A binder for this site on the NinB protein had to cover a mostly apolar helical face while coping with both acidic and basic side chains around its rim. The starting design was a 64-residue minibinder that presented two helices to that surface.

Target sequence: MTHFILRPENARDRMAAAWHFACQFLELGKAARVEVRELLPKRSIEQNARLWALLTDISQQVEWPVDGKLQRLAPEEWKDVFTAALTKHQRVAQGIDGGFVMLGARTSRMTVAEMCDLQTLIEAFGAERGVQWSDLHFKERRVA

Starting binder: SDEALLANIIDLAETIINLAILVIEAIEAGNPEDREEIENNRKLIPVLTKQLRRLIRKYRRRQQ

Predicted starting complex, target first:
């Protein structure tokens, strides 16, 4: 699949190139599909990937009270706990089965700033509890 | 809930796809300063894929 990335400083030129490419199909009597989507920031993509590594480390090392008993939550359950904590005024919804359930946030659609806040919260939580992070995911921590 | 689990499956799947595209684009750019970053990002893909498979199996069990 061929992609053309448009930025404010080159958009006209990149669209001209995309048009030229589309014309190759049209000249052969074929149809072409053009899709336009918002370009995701590289940093947002990297932060989303590393979020799951942080959640996995938490899930393996931290117990949490559930129904009065300490247990280990899965990474996706920790994600729900932390995203709920981040929104602080808190979109708390009653679960389908009548239990306490936080609304699931789509972290793949969070801004870089929102994701940075989420990861700061997770890192602070883990630090308070002596979590050992998977260092291969966070080179900056080793330099500090 | 099943709906929250499905949302997590979709989020993780999108993350893996976007990370793979990012890795490929970085390789194509060919900047030698990016080699370690590319390798670190590439190594996350199988780790995240393992988690995605686990979530899918969890969702399927809860449908039974």
């Amino acid at each position: 699949m061929t992609h053309f990335i448009l930025r404010p400083e080159n958009a006209r030129d990149r669209m001209a190139a995309a048009w030229h490419f589309a014309c190759q199909f049209l000249e052969l009597g074929k149809a072409a599909r053009v899709e336009v989507r918002e370009l995701l920031p590289k940093r947002s993509i990297e932060q989303n990937a590393r979020l799951w590594a942080l959640l996995t480390d938490i899930s393996q090392q931290v117990e949490w009270p559930v129904d009065g008993k300490l247990q280990r939550l899965a990474p996706e359950e920790w994600k729900d706990v932390f995203t709920a904590a981040l929104t602080k005024h808190q979109r708390v919804a009653q679960g389908i089965d009548g239990g306490f359930v936080m609304l699931g946030a789509r972290t793949s659609r969070m801004t870089v700033a929102e994701m940075c806040d989420l990861q700061t919260l997770i890192e602070a939580f883990g630090a308070e509890r002596g979590v050992q992070w998977s260092d291969l995911h966070f080179k900056e921590r080793r330099v500090a | 809930s099943d709906e929250a689990l499905l949302a997590n499956i979709i989020d993780l799947a999108e993350t893996i796809i976007n990370l793979a595209i990012l890795v490929i684009e970085a390789i194509e750019a060919g900047n030698p300063e990016d080699r370690e970053e590319i390798e670190n990002n590439r190594k996350l893909i199988p780790v995240l894929t393992k988690q995605l498979r686990r979530l899918i199996r969890k969702y399927r069990r809860r449908q039974q």

All structures and binding outcomes here were computed, and none was measured. Each mutant was made from the incumbent, the best design up to that point, and compared with it. Mutations were always on the binder.

L48K replaced a helix 2 leucine that rested on target A49 and W52. Predicted affinity fell sharply relative to the incumbent, and the mutation was dropped. The mutant could not be placed reliably on the target, so there were no new contacts to inspect. Burying a charged amine against a methyl group and an indole ring was probably too costly.

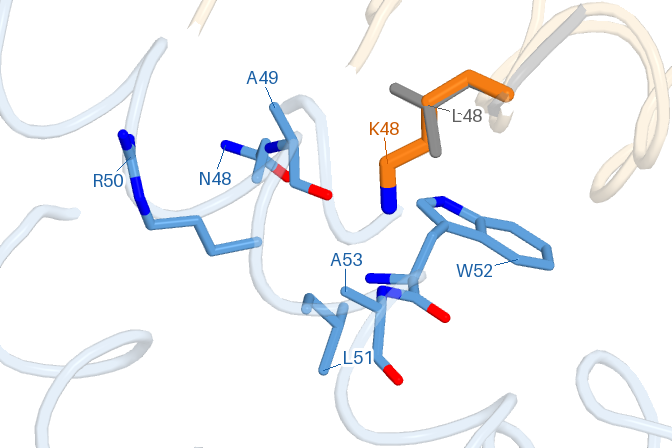
L48K laid onto the earlier pose near target A49 and W52, with the old side chain gray, the new one orange and target residues blue. Throughout, dashed lines are the polar contacts of just the one model drawn; the text counts only contacts that most of the models share.

N8K and N41D came together. On helix 1, N8 had touched target W52 and E76 and hydrogen-bonded to K79; on helix 2, N41 had hydrogen-bonded to target E46. The prediction was a worse binder, and neither mutation was kept. No dependable pose emerged. Each substitution put a like charge beside a former hydrogen-bond partner, which may have mattered, but their effects could not be separated.

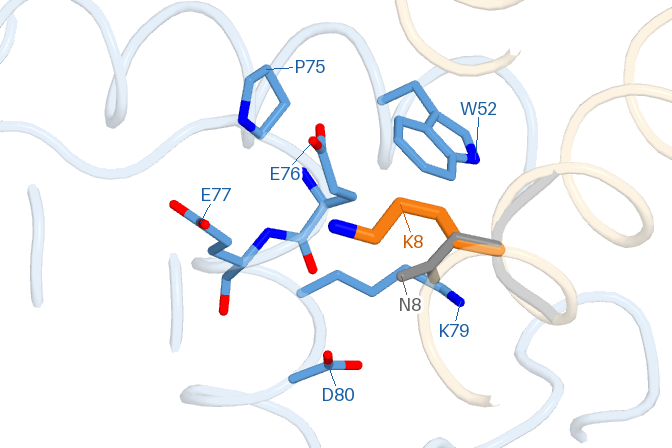
N8K laid onto the earlier pose, beside target W52, E76 and K79.

N8F and E37D changed the same asparagine and a helix 2 glutamate that formed a salt bridge with target K42, close to E46. Swapping them in left a weaker predicted binder, which was discarded. F8 lay against target W52, E76 and K79 without the hydrogen bond, while D37 kept its bridge and added one to target R141. Binder D11 lost its hold on target R106 and the T107 backbone, so the polar losses on helix 1 may have outweighed the new bridge.

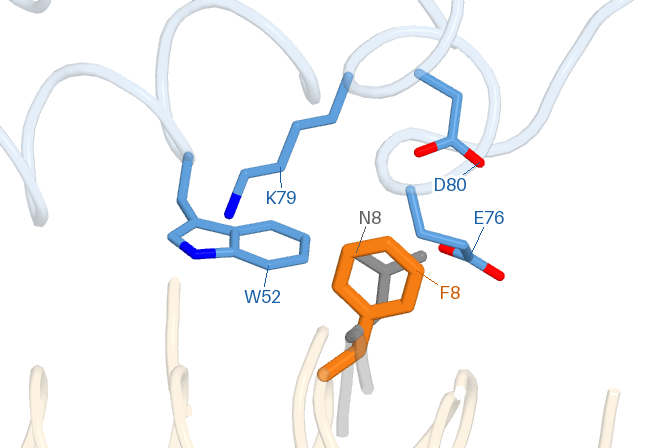
N8F among target W52, E76, K79 and D80.

N8F, N41D and L44I altered both asparagines along with a helix 2 leucine that contacted target A49 and H137. The combination was a loss for modelled binding, and the starting design stayed. The pose was too uncertain for contacts to show which mutation was responsible.

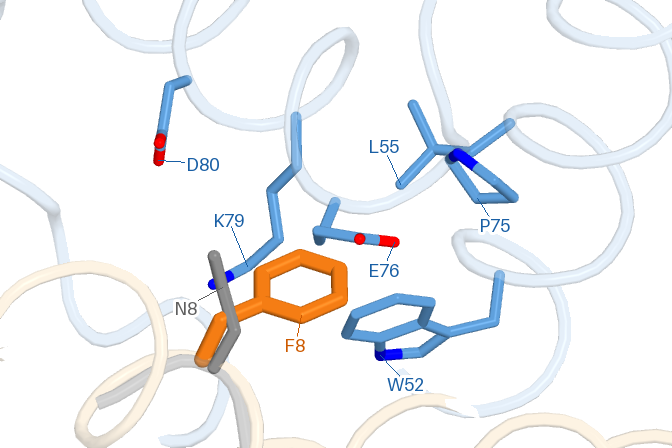
N8F laid onto the earlier pose, near target W52, E76 and K79.

I10D replaced a helix 1 isoleucine that leaned on target R106. With it, the binder was predicted to bind more tightly, and this mutant became the incumbent. D10 only grazed that arginine, while binder I21 gained contact with target H3. An acid may have suited the basic loop better than an exposed hydrocarbon did, but it formed no salt bridge, and the contacts did not fully explain the gain.

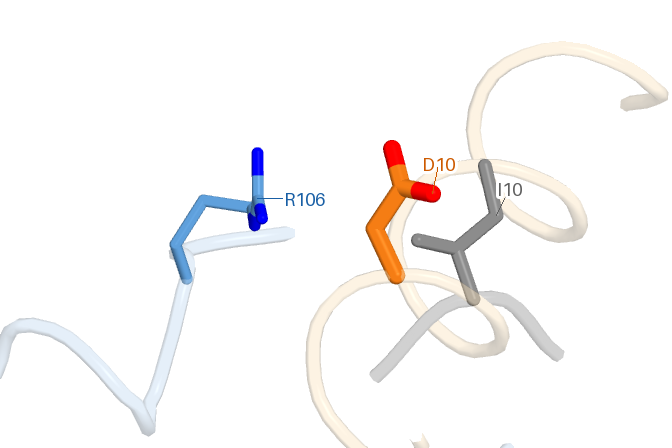
I10D beside target R106.

L55R changed a helix 2 leucine that lay against target E76. Computed affinity dropped far below the incumbent's, so the leucine stayed. No trustworthy pose was found. Although arginine can pair with glutamate, this position, which had also touched target W52 in the starting design, may have needed compact apolar packing.

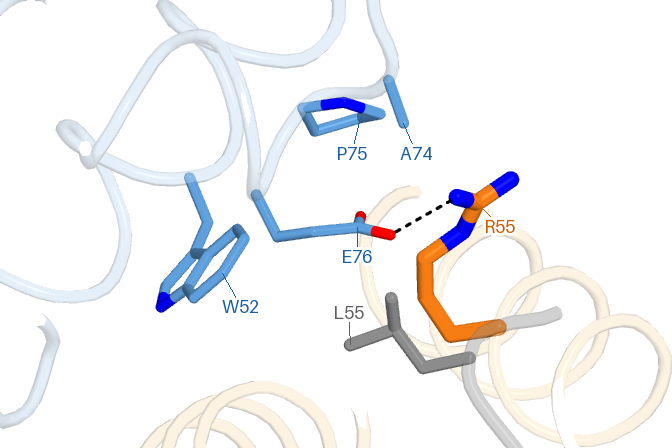
L55R near target W52, P75 and E76.

N40F replaced a helix 2 asparagine in contact with target F138. The prediction showed essentially no change in binding, and the mutation was not adopted. F40 retained that contact and also reached target D135, but the added surface apparently brought little.

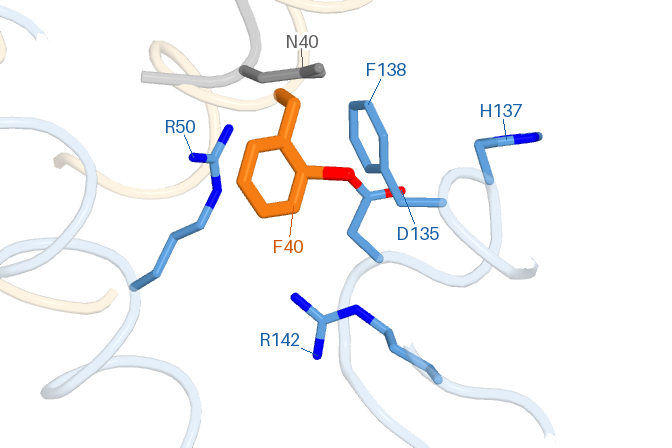
N40F beside target D135, H137 and F138.

K58R exchanged a lysine near the end of helix 2 that bridged to target E76 and E77. The swap left an about equally good predicted binder, and the incumbent stood. R58 made the same salt bridges, suggesting that either positive side chain could serve.

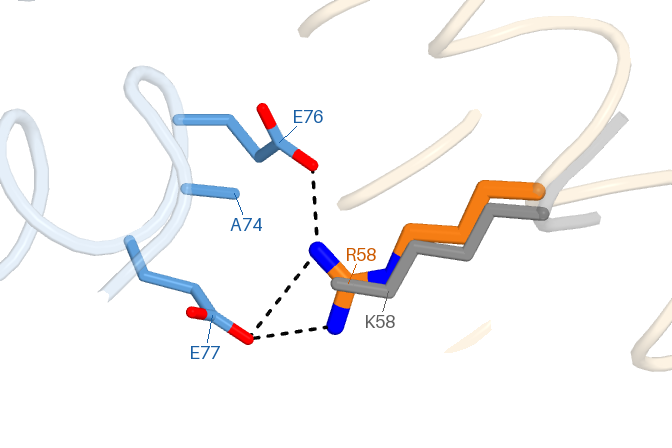
K58R facing target E76 and E77.

I17D and E37D altered a helix 1 isoleucine that just brushed target R37 and the glutamate paired with target K42. The pair was a gain for predicted binding, and both mutations were carried forward. D17 formed a salt bridge with target R37, binder D37 kept its predecessor's contacts, and binder A4 met target L103. The new ion pair offered a plausible explanation, although neither mutation was tested alone.

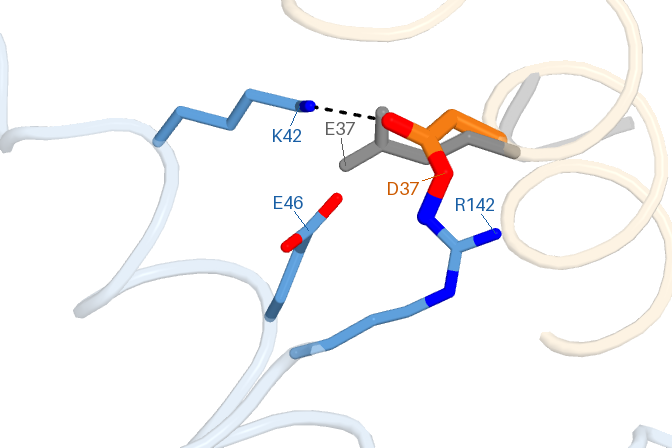
E37D near target K42, E46 and R142.

E25H, L55F and K58I changed residues that had respectively touched target I5, rested on target E76, and bridged to target E76 and E77. With these in place, the binder was expected to bind far more loosely, and all were rejected. H25 still touched target I5 and F55 spread over target W52, P75 and E76, but I58 found no lasting partner. Binder D11 traded target R106 for N48 and W52. Lost salt bridges and the bulkier ring could both have contributed.

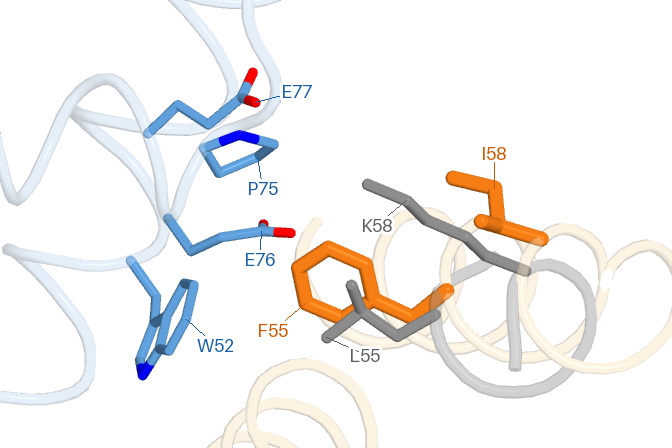
L55F and K58I beside target W52, P75, E76 and E77.

D2T, N41D and R53E changed two residues with no stable target contact, D2 on helix 1 and R53 on helix 2, plus the asparagine hydrogen-bonded to target E46. Predicted affinity rose relative to the incumbent, and all three were kept. T2 and E53 stayed out of the interface, and D41 sat against the like-charged target E46, so the local contacts did not explain the result. Elsewhere, binder N18 gained a hydrogen bond to target R37 and binder V47 met target A53, while packing on target I5, E76 and L103 was lost. A small resettling or the more negative overall charge may have helped.

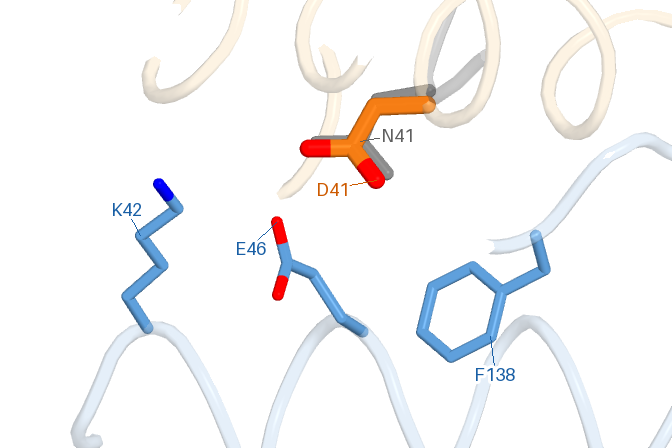
N41D near target K42, E46 and F138.

E14R reversed the charge of a helix 1 glutamate that by then bridged to target R109. The model gave a far worse binder, and the glutamate was retained. R14 had no steady partner, the binder shifted, and its D11 and N18 lost their hydrogen bonds to target S108 and R37. Repulsion from the basic loop was the likely cause.

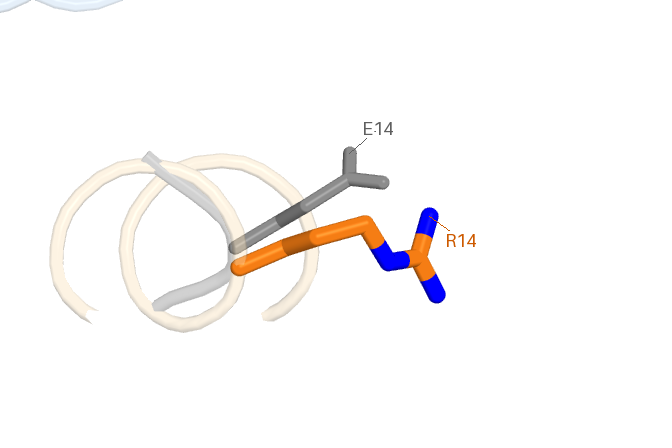
E14R with the old binder laid onto the new pose and no target residue near enough to draw.

D17I, A20I and D37E changed the aspartate paired with target R37, a helix 1 alanine outside the interface, and the aspartate bridging target K42 and R141. Swapping them in left a weaker binder by prediction, and the incumbent held. I17 touched target R37 without an ion pair, I20 made no steady contact, and E37 bridged only to target K42. Binder E14 also lost target R109. This supported the value of the two aspartates together, though A20I could have shared the blame.

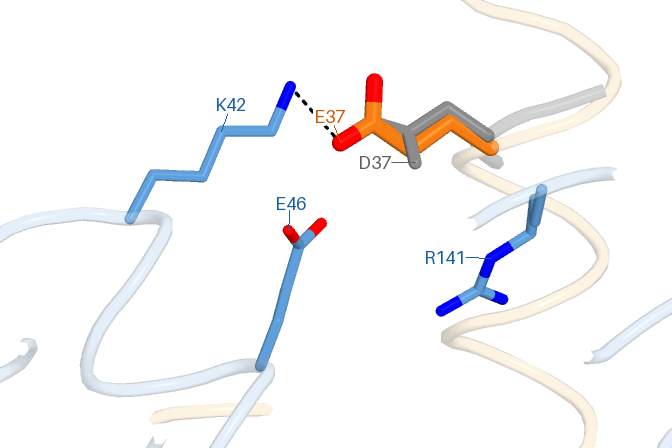
D37E among target K42, E46 and R141.

N40I replaced an asparagine that now lay on target H137 and hydrogen-bonded to its backbone. It was roughly neutral for computed binding and was not kept. I40 contacted target H137 and F138, while binder N18 lost its bond to target R37. Added packing may have offset the lost hydrogen bonds; as with N40F, the position seemed tolerant.

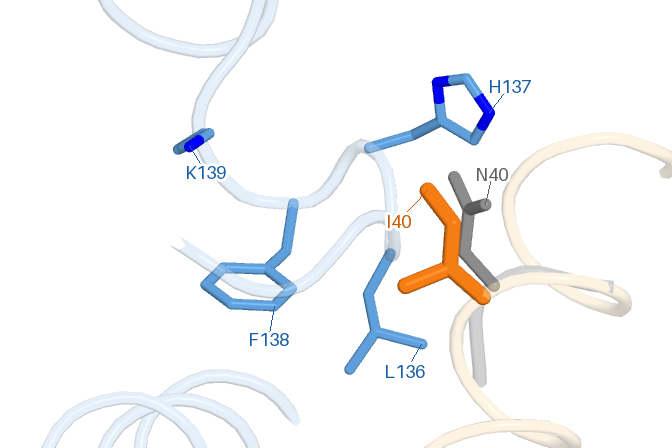
N40I against target H137 and F138.

T15H changed a helix 1 threonine that sat on target N48 and A49 and hydrogen-bonded to the former. Once it was introduced, the binder was predicted to hold the target much more loosely, so the threonine stayed. H15 touched target L40, I45, N48 and S108 in a shifted pose, and binder N8, E14 and N18 lost their respective links to target W52, R109 and R37. The ring was probably too large for the space threonine had filled.

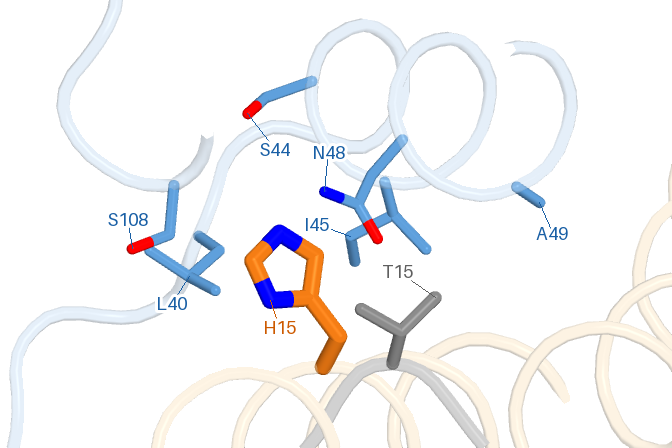
T15H among target L40, I45, N48 and S108.

L12V and V47A shortened a helix 1 leucine on target W52 and a helix 2 valine on target A53 and L136. Modelled affinity about matched that of the incumbent, which remained in place. V12 still reached the tryptophan, whereas A47 lost steady contact. New polar links, from binder Q51 to target T56 and from binder K58 to target E77, may have compensated.

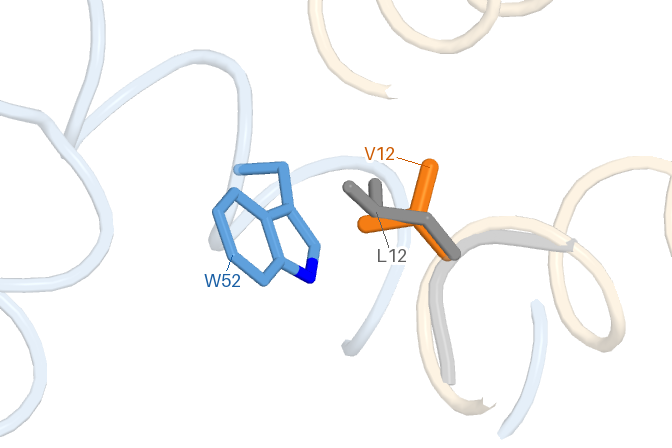
L12V beside target W52.

D37P and L55A replaced the aspartate paired with target K42 and R141 and the leucine on target E76. The predicted result was a far worse binder, and it was set aside. No reliable pose was obtained. Proline removed the charge and could have distorted helix 2, while alanine offered little packing surface; either might have been damaging.

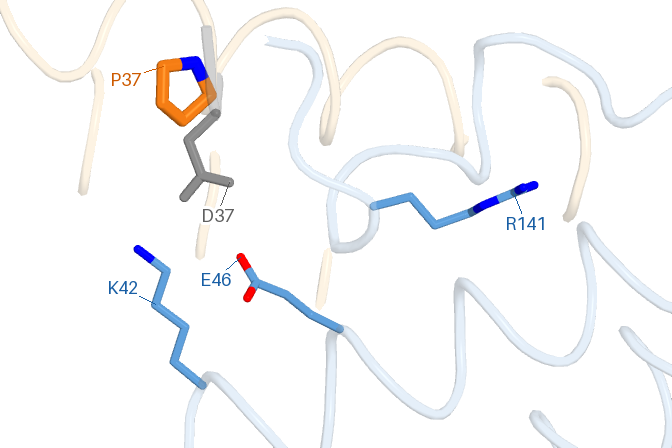
D37P near target K42, E46 and R141.

N8F, D37E and L44I changed the asparagine touching target W52 and K79, the aspartate bridging target K42 and R141, and the leucine on target A49 and F138. These swaps left a much weaker predicted binder and were rejected. F8 lay against target E76, K79, D80 and A105, giving up the tryptophan and the hydrogen bond. E37 lost target R141, and I44 lost target A49. No single cause was isolated, though every mutant containing N8F had fared poorly.

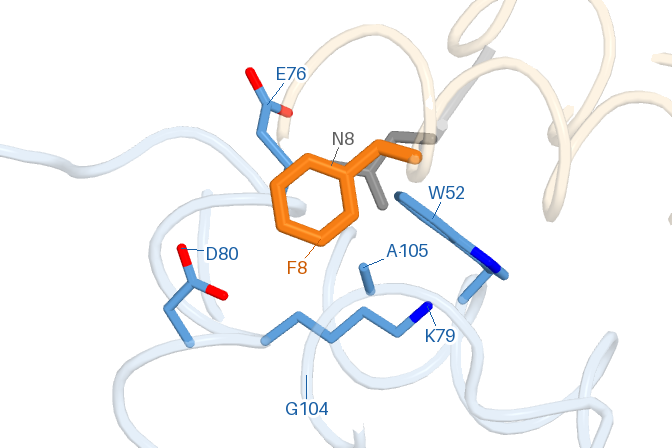
N8F near target W52, E76, K79, D80 and A105.

The best design overall carried D2T, I10D, I17D, E37D, N41D and R53E. It was predicted to bind far better than the start, with a confidently modelled interface.

Final binder: STEALLANIDDLAETIDNLAILVIEAIEAGNPEDREDIENDRKLIPVLTKQLERLIRKYRRRQQ

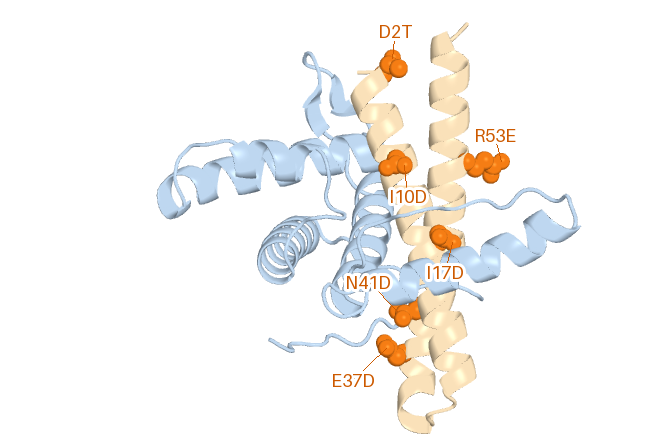
The final complex, with the target pale blue, the binder pale orange and side chains that differ from the start as orange spheres.

The predictions favored a closely fitted, largely apolar center: binder L12, L19, L22, L44 and L48 over target I45, A49 and W52, with the small T15 against target N48 and L55 beside target E76. Positive charge at binder position 48 or 55, or a ring at 15, was strongly disfavored. Binder position 40 accepted apolar replacements, and 12 and 47 tolerated being shortened together, without any gain.

Around that center, the predictions favored charges complementary to the rim. Binder D11, E14 and D17 faced target K79, R109 and R37 respectively, and binder D37 faced target K42 and R141. Aspartate was preferred to isoleucine at binder position 10, whereas arginine at 14 was heavily penalized. At the acidic end, binder R54 and either lysine or arginine at 58 paired with target E76. On the weaker evidence of combined mutations, the predictions also favored keeping a hydrogen-bonding asparagine at binder position 8 and aspartates at 17 and 37, and avoiding proline at 37, a change of size at 55 or loss of the charge at 58.